# Designing a minibinder for biotin carboxyl carrier protein

The target is the bacterial biotin carboxyl carrier protein of acetyl-CoA carboxylase.

Target sequence: MDSEKINQLIKLLNENNLSEIEFTEGEQSIRIQRQLTQASSSQPAAAIVPSGSQAKDNTQKLPESGHQVRSPMVGTVYLAPNPAADPFVALGQTVKVGDVLCIVEAMKMMNQIEADKAGIIKKRLVENGTPVEFNQPLFIIE

Starting binder: DHELYRMQPKIFAAMRRIKSPRKRRLAIRLFFIFDREMRSANDREAFRLMQMFYRIVRAILNQ

The predicted pose of the binder on its target:
Amino acid sequence: MDSEKINQLIKLLNENNLSEIEFTEGEQSIRIQRQLTQASSSQPAAAIVPSGSQAKDNTQKLPESGHQVRSPMVGTVYLAPNPAADPFVALGQTVKVGDVLCIVEAMKMMNQIEADKAGIIKKRLVENGTPVEFNQPLFIIE
Amino acid sequence: DHELYRMQPKIFAAMRRIKSPRKRRLAIRLFFIFDREMRSANDREAFRLMQMFYRIVRAILNQ
């Protein structure tokens, strides 16, 4: 499959907002048949999303000293183990190596992101329920 | 199922091997489309979506 065909696939999915596409490669065919989730129609004030695909440009070095905890994967970050739970950590909280800071959910699987350095959570660089990319900084530990 | 957990690392490993920034952004954009669909799917359908996405990533990688 060449890049032109892949681009056409993306355009089709994006333009029609369709979850159904038949993909045939070799002897196997796979059909995806799902509606997109309903838009969040009941949330008037929570929708201030800056142009949120700050994709790869979060590799900048911070002027303040501090250890960056970075995402090892693409996905959606959650700051608590479930919607009803308290966050794993708070600003100013002391953490040790191995303490869970957040979850990155991808492909229906949850991946715990642990502190790789002991210290104090100085900054949180992500918001709950937002997309994150490879190597995106999530927290600063001092 | 076991197969969901086994496929996720393979998919991310393949995505990391894409060197072209343009192709990598394409793969990431496709990832979020498929991930969104998988959120509402049962496990059987989610596995089929993962297989489809994995084939697309490999096609991007082999260009």
């Amino acid at each position: 499959m060449d890049s032109e065909k892949i681009n056409q696939l993306i355009k089709l999915l994006n333009e029609n907002n369709l979850s159904e596409i038949e993909f045939t490669e070799g002897e196997q065919s796979i059909r995806i048949q799902r509606q997109l989730t309903q838009a969040s129609s009941s949330q008037p004030a929570a929708a201030i999303v800056p142009s949120g695909s700050q994709a790869k440009d979060n590799t900048q070095k911070l002027p303040e000293s501090g250890h960056q905890v970075r995402s090892p994967m693409v996905g959606t970050v959650y700051l608590a183990p479930n919607p009803a739970a308290d966050p794993f950590v708070a600003l100013g909280q002391t953490v040790k190596v191995g303490d869970v800071l957040c979850i990155v959910e991808a492909m229906k699987m949850m991946n715990q992101i642990e502190a790789d350095k002991a210290g104090i959570i100085k900054k949180r660089l992500v918001e709950n329920g937002t997309p994150v990319e490879f190597n995106q900084p999530l927290f600063i530990i001092e | 199922d076991h197969e969901l957990y086994r496929m996720q690392p393979k998919i991310f490993a393949a995505m990391r091997r894409i060197k072209s920034p343009r192709k990598r952004r394409l793969a990431i954009r496709l990832f979020f489309i498929f991930d969104r669909e998988m959120r509402s799917a049962n496990d059987r359908e989610a596995f089929r979506l993962m297989q489809m996405f994995y084939r697309i990533v490999r096609a991007i990688l082999n260009q």

All structures and binding effects here are predicted by computer, not measured.

## Mutant 1

Q: Is changing the binder's Pro9 to Asn, Phe12 to Gln and Ala59 to Arg expected to enhance or reduce affinity?

A: It is expected to enhance it. In helix 1, Phe12 touches target Met73, Val74, Ala106, Met107 and Phe134. Gln12 keeps only Met73 and Val74 but hydrogen-bonds to the Val74 backbone. Positions 9 and 59 make no lasting contact, though removing proline may steady the helix. This mutant becomes the parent, the best design so far and the base for further substitutions.

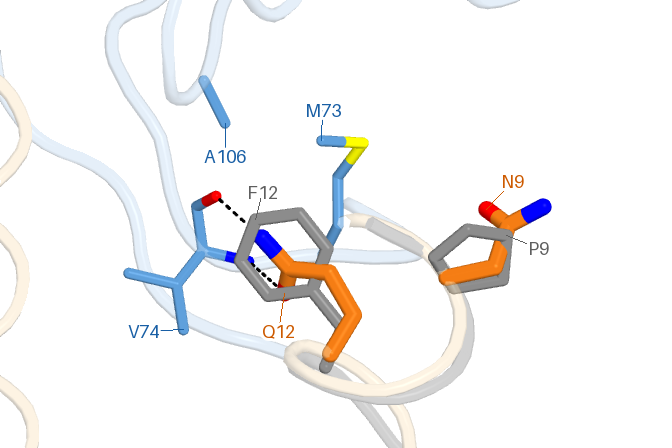
Phe12 to Gln and Pro9 to Asn, overlaid near target Met73, Val74 and Ala106, with old side chains gray, new ones orange and target residues blue. In every panel, a dashed line is a polar contact in that particular model; the text follows the consensus of the predictions, so the two can differ.

## Mutant 2

Q: How does the mutant with Asp1 to Pro, Gln8 to Arg, Gln12 to Phe and Ser20 to Asn fare against the parent?

A: It is predicted to fare worse. Arg8 and Phe12 still touch target methionines, but both glutamines' hydrogen bonds, to the target backbone at Ala106 and Val74, disappear. That loss is a plausible cause, since positions 1 and 20 lie outside the interface.

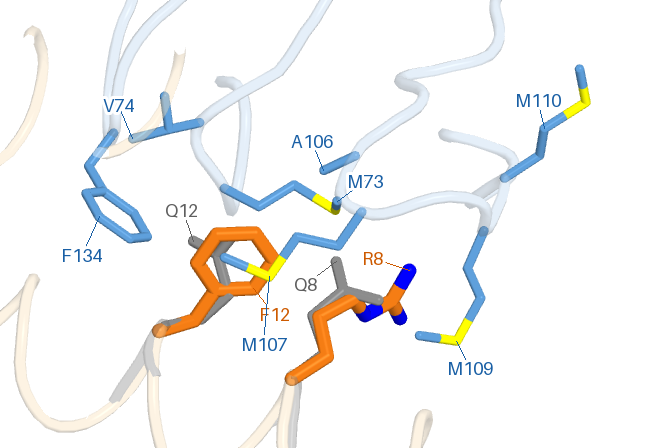
Gln12 to Phe and Gln8 to Arg, overlaid near target Met73, Val74, Ala106 and Met109.

## Mutant 3

Q: What is the net effect on binding of Arg16 to Asn with Glu37 to Tyr?

A: A predicted net loss. Asn16 meets target Phe134 as the arginine does, and Tyr37 only grazes target Leu9. The binder repositions, but these contacts do not explain the loss.

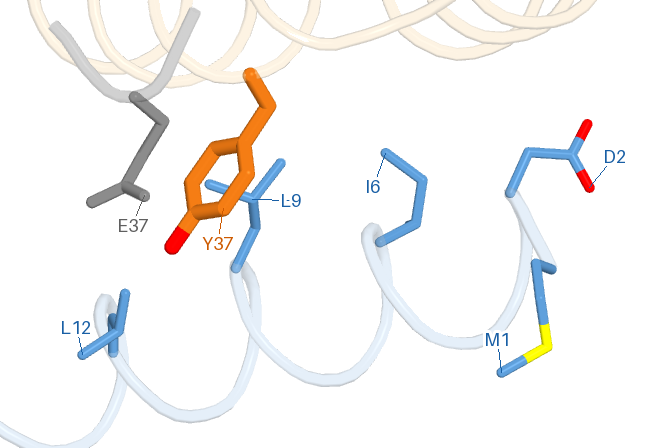
Glu37 to Tyr, with target Ile6, Leu9 and Leu12.

## Mutant 4

Q: True or false: Gln12 to Met, Arg36 to Tyr and Met50 to Asn together would favor binding.

A: False; they are predicted to disfavor it strongly. No reliable complex emerges. Methionine cannot replace Gln12's hydrogen bond to target Val74, and Asn50 puts a polar group where Met50 meets target Met107; either could contribute.

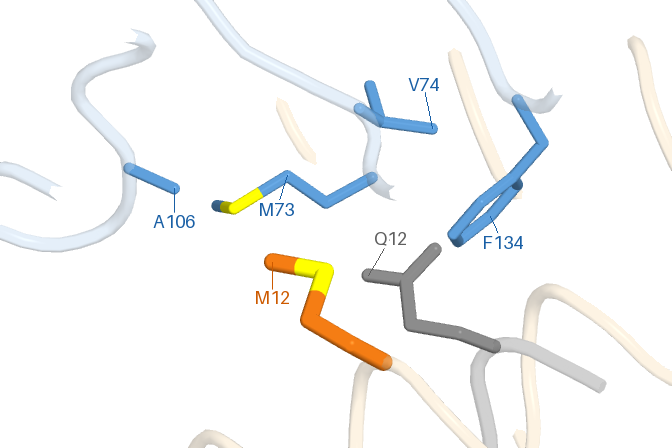
Gln12 to Met, with target Met73, Val74, Ala106 and Phe134.

## Mutant 5

Q: Are Asp35 to Arg, Ala46 to Ile and Phe53 to Met expected to enhance or reduce affinity?

A: They are expected to reduce it greatly. In the parent, Asp35 hydrogen-bonds to the backbone of target Met107, Phe53 rests against that residue, and Ala46 brushes target Lys108. Larger side chains at 35 and 46 may crowd this loop, but the mutant's placement is too uncertain to tell.

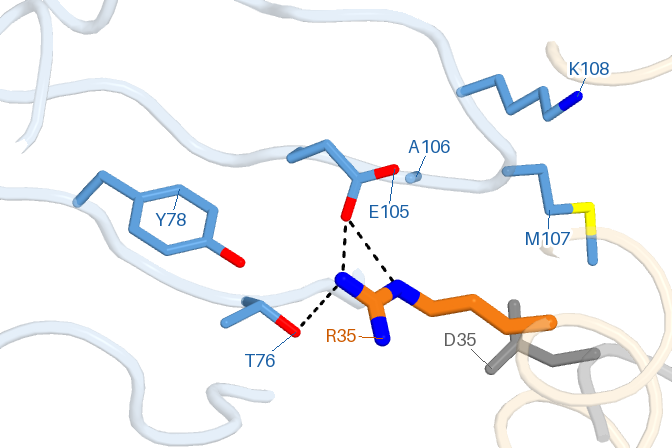
Asp35 to Arg, with target Thr76, Glu105, Met107 and Lys108.

## Mutant 6

Q: How does the binder fare with Leu4 to Phe, Phe32 to Leu and Arg59 to Glu?

A: It is predicted to fare worse. Position 4 loses target Met109, while Leu32 keeps target Pro131 but no longer reaches Val74 or Gly75. Glu59 merely skims target Phe23. Reduced hydrophobic coverage at 4 and 32 is a likely cost.

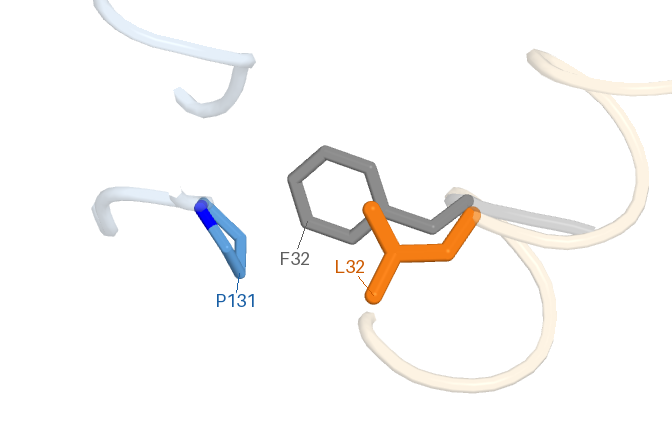
Phe32 to Leu, overlaid beside target Pro131.

## Mutant 7

Q: What is the net effect on binding of Phe32 to Gly, Met38 to Ala and Leu49 to Phe?

A: A computed net loss. Gly32 gives up target Val74, Gly75 and Pro131, and Ala38 retains target Met107 but loses Lys108. Position 49 stays clear of the target. Contacts gained elsewhere apparently cannot compensate, and glycine may also loosen helix 2.

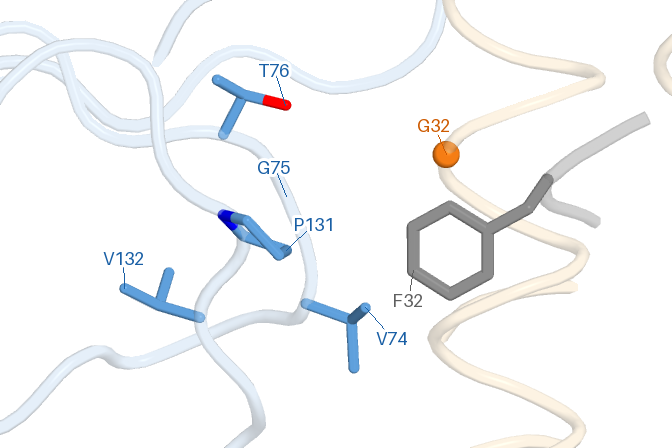
Phe32 to Gly, with target Val74, Gly75 and Pro131.

## Mutant 8

Q: True or false: Leu49 to Ile with Phe53 to His would favor binding.

A: False; the pair is predicted to disfavor it. In helix 3, the smaller, more polar His53 hardly reaches target Met107, and Ile49 makes no lasting contact. Salt bridges from binder Arg39 and Asp43 to target Glu105 and Lys108 also vanish. Poorer enclosure of this target segment may be responsible.

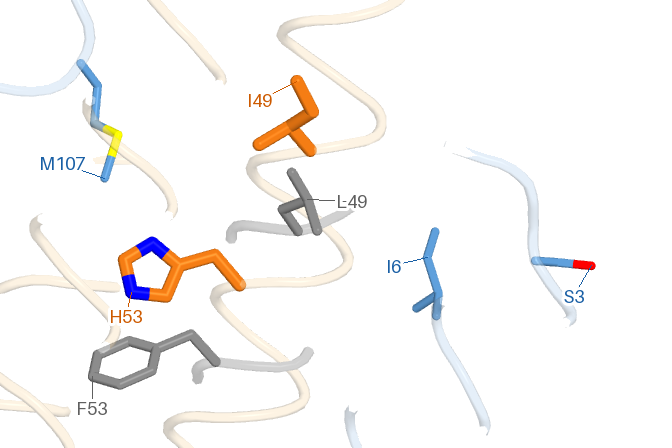
Phe53 to His and Leu49 to Ile, with target Ser3, Ile6 and Met107.

## Mutant 9

Q: Is Asp35 to Lys with Ala46 to Thr expected to enhance or reduce affinity?

A: It is expected to enhance it. Lys35 trades aspartate's hydrogen bond to the target's Met107 backbone for one to Thr76 and a salt bridge with Glu105, while lying against Met107. Thr46 hydrogen-bonds to target Lys108, which alanine only brushes. Together these seem to outweigh the lost salt bridges of binder Arg39 and Asp43. This mutant becomes the parent.

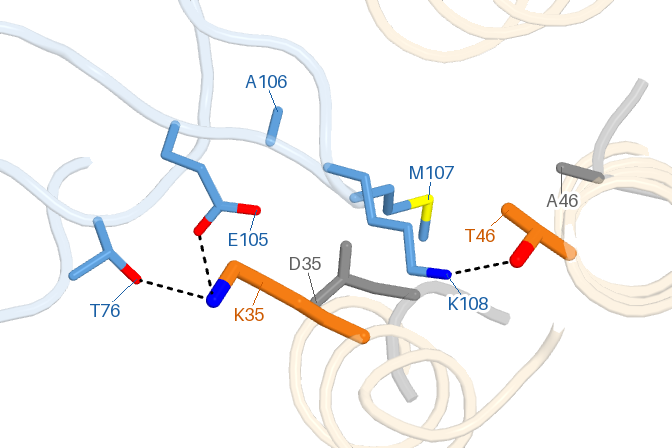
Asp35 to Lys and Ala46 to Thr, with target Thr76, Glu105, Met107 and Lys108.

## Mutant 10

Q: How does the binder fare with Gln12 to Thr, Met15 to Pro and Arg39 to Gln?

A: It is predicted to fare far worse, with no dependable placement. In the parent, Gln12 and Met15 both meet target Val74, while Arg39 grazes target Lys108. Proline probably distorts helix 1, and threonine may be too short for glutamine's hydrogen bond.

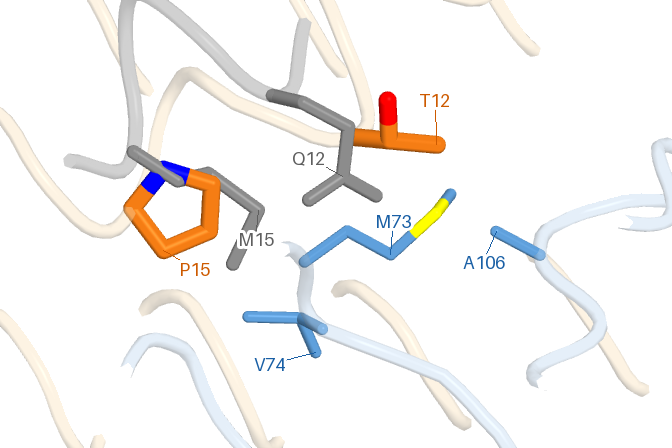
Gln12 to Thr and Met15 to Pro, laid onto the parent's pose near target Met73, Val74 and Ala106.

## Mutant 11

Q: What is the net effect on binding of Tyr5 to Arg, Lys35 to Asp, Arg36 to Glu and Asn42 to Asp?

A: Essentially none is predicted, so the parent stays. Where tyrosine only skims target Met109, Arg5 lies along it and hydrogen-bonds to Asn111 and the Met110 backbone. Asp35 regains the target's Met107 backbone but surrenders Thr76 and Glu105. Positions 36 and 42 are marginal. Gains and losses may cancel.

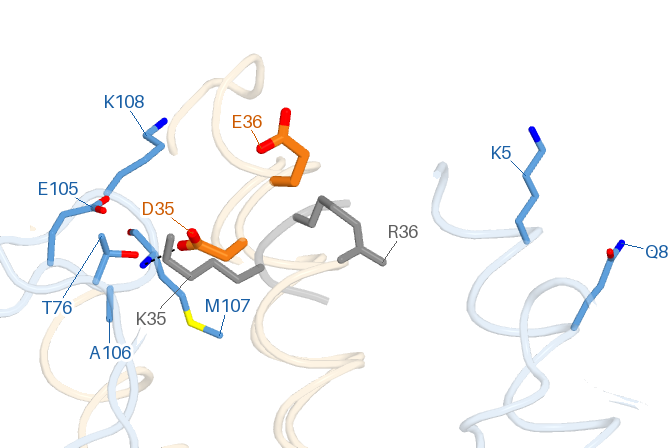
Lys35 to Asp and Arg36 to Glu, with target Gln8, Thr76, Glu105 and Met107.

## Mutant 12

Q: True or false: Asp1 to Ser, Tyr5 to Arg, Met38 to Ile and Arg39 to Lys would favor binding.

A: True, as modelled. Arg5 again engages target Met109, Met110 and Asn111, now with binder Lys35 retained. Ile38 preserves methionine's contacts and adds packing against target Lys108. Ser1 and Lys39 make little or no contact, so Arg5 and Ile38 are the likelier contributors, though neither is tested alone. This mutant becomes the parent.

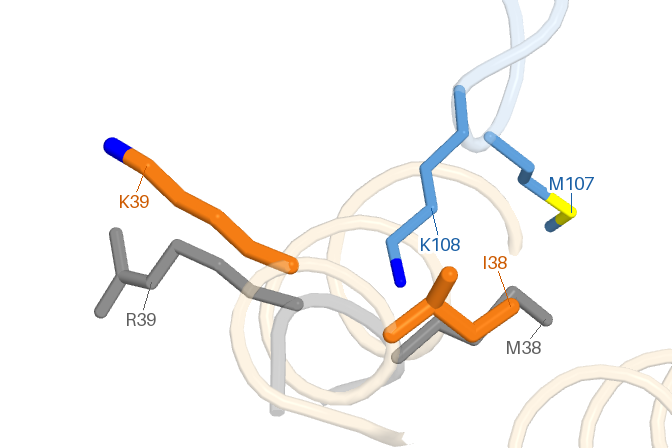
Met38 to Ile and Arg39 to Lys, with target Met107 and Lys108.

## Mutant 13

Q: Are Leu4 to Met, Ser40 to Gly and Leu61 to Arg expected to enhance or reduce affinity?

A: They are expected to do neither, and the parent stays. Met4 touches target Met109 as leucine does, suggesting that either flexible hydrophobic chain fits. Positions 40 and 61 remain off the interface.

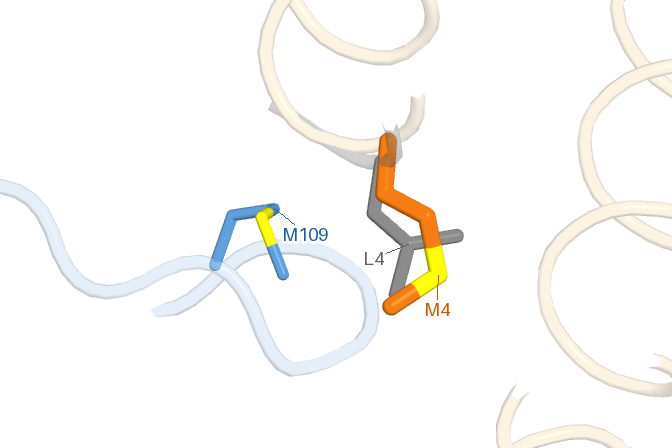
Leu4 to Met, overlaid beside target Met109.

## Mutant 14

Q: How does the binder fare with Leu4 to Ser, Phe31 to Trp and Glu45 to Ala?

A: It is predicted to fare far worse, without a trustworthy complex. The parent's Phe31 nestles among target Val74, Gly75, Ala106 and Met107, where tryptophan may be too large. Ser4 also removes a hydrophobic partner for target Met109, whereas Glu45 has no lasting contact to lose.

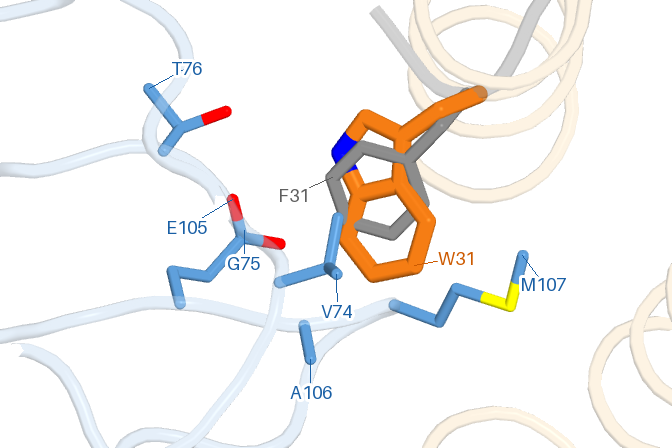
Phe31 to Trp, with target Val74, Gly75, Ala106 and Met107.

## Mutant 15

Q: What is the net effect on binding of Arg16 to Gln, Arg48 to Tyr and Ile56 to Tyr?

A: No appreciable effect is computed, and the parent stays. Gln16 preserves both the hydrogen bond to the target's Pro72 backbone and the Phe134 contact. Tyr48 loses a salt bridge to target Glu25, and position 56 moves from target Phe23 to Leu13. Helix 2 also releases target Leu9, Leu12 and Leu18, suggesting that this flank tolerates rearrangement.

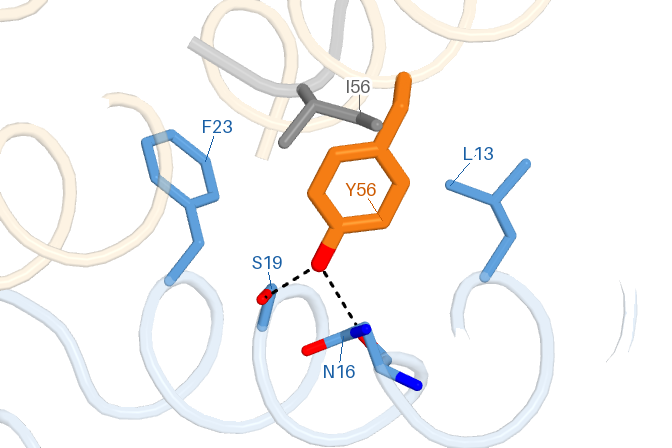
Ile56 to Tyr, with target Leu13 and Phe23.

## Mutant 16

Q: True or false: Gln8 to Glu, Leu30 to Glu, Arg36 to Trp and Arg48 to Met would favor binding.

A: False; they are predicted to disfavor it. Glu8 gains hydrogen bonds to the target backbone from Met107 to Met109. However, Glu30 loses target Leu9, Met48 exchanges target Glu25 for Ile6, and binder Arg5 loses its bond to target Met110. Trp36 finds no partner. Those losses, or the cost of burying Glu8's charge, may outweigh the new bonds.

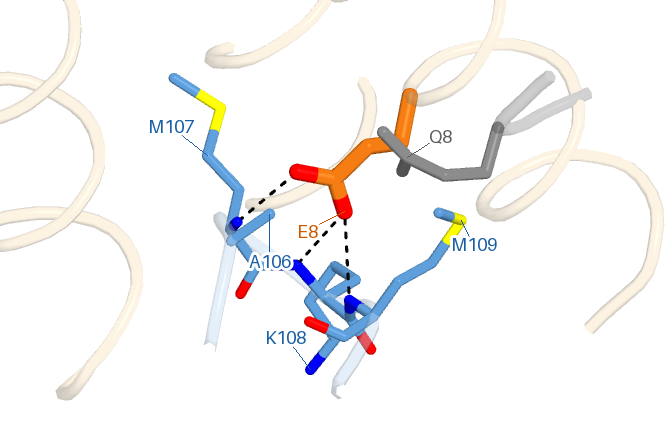
Gln8 to Glu, with target Ala106, Met107, Lys108 and Met109.

## Mutant 17

Q: Is Lys19 to Arg with Lys23 to Leu expected to enhance or reduce affinity?

A: It is expected to do neither, and the parent stays. Position 19, in a loop, and position 23, in helix 2, have no lasting target partner before or after, which probably explains their tolerance.

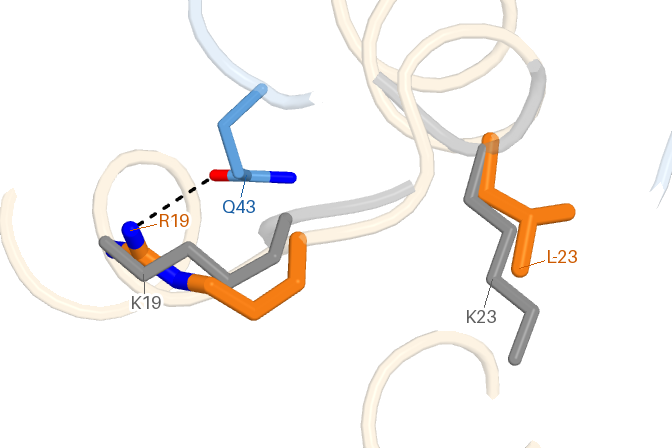
Lys19 to Arg and Lys23 to Leu, overlaid and shown with target Gln43.

## Mutant 18

Q: How does the binder fare with Gln8 to Ile, Gln12 to Phe, Arg22 to Leu and Arg59 to Tyr?

A: It is predicted to fare far worse. Phe12 touches more target residues but cannot hydrogen-bond to Val74. Positions 4 and 8 lose target Met109, and Arg5 loses its bond to target Met110, suggesting a poorly seated helix 1. Position 59 also switches from target Glu22 to Leu13, and binder position 22 loses its faint contacts.

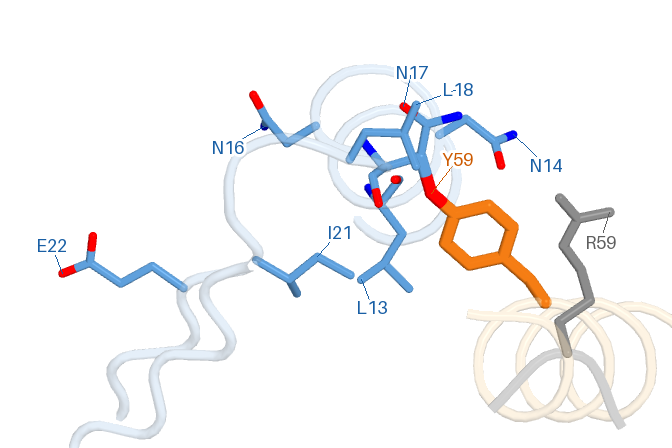
Arg59 to Tyr, with target Leu13 and Glu22.

## Mutant 19

Q: What is the net effect on binding of Phe31 to Trp, Arg36 to Lys and Gln63 to Met?

A: A large predicted loss, with no reliable placement. Arg36 has no lasting contact in the parent, while Gln63 hydrogen-bonds to the target's Glu20 backbone. Trp31, shared with mutant 14, is the main suspect, probably through crowding, although it is never tested alone.

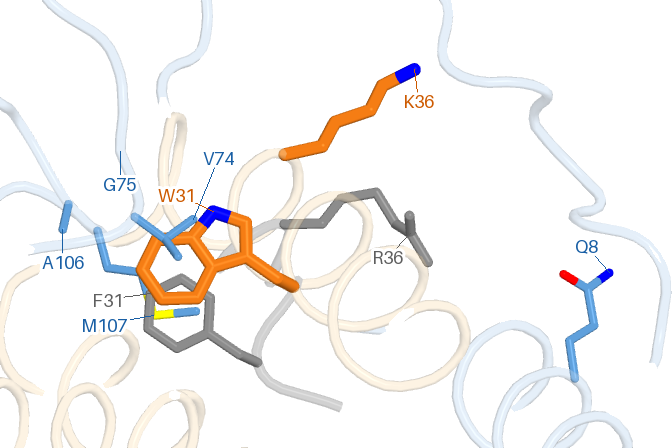
Phe31 to Trp and Arg36 to Lys, with target Gln8, Val74, Gly75, Ala106 and Met107.

## What this target wants

The best design is mutant 12, which carries the substitutions of mutants 1 and 9 as well as its own. It is predicted to bind far better than the starting binder, with a confidently modelled interface.

Final binder: SHELRRMQNKIQAAMRRIKSPRKRRLAIRLFFIFKREIKSANDRETFRLMQMFYRIVRRILNQ

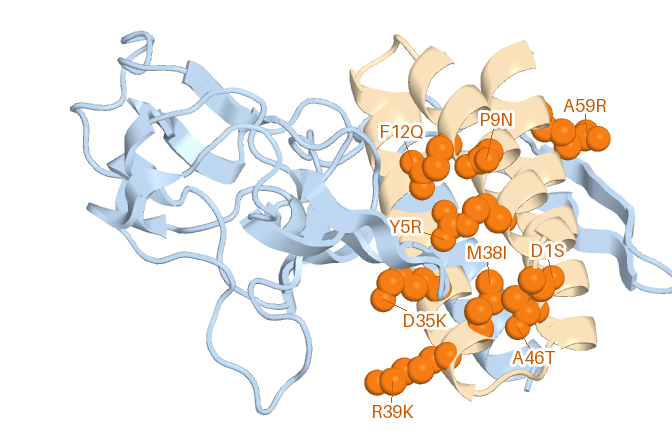
The final complex, with the target pale blue, the binder pale orange and side chains that differ from the start as orange spheres.

The predictions favor a hydrophobic core against the target's Val74 and Met107 loops. Binder Phe31 bridges them, Phe32 extends to target Pro131, and binder Ile38, Met50 and Phe53 surround target Met107. Leucine or methionine at binder position 4 covers target Met109.

Around that core, they favor long polar side chains: Gln12 for the target's Val74 backbone, Arg5 for its Met110 backbone and Asn111, and Lys35 for its Thr76 and Glu105. Arginine or glutamine at 16 reaches the target's Pro72 backbone. Binder positions 48 and 56 appear more adaptable.

Because substitutions always come in groups, individual preferences remain inferences. With that caution, the predictions argue against tryptophan at 31, smaller residues at 32 or 53, hydrophobic replacements for Gln12, and proline within helix 1.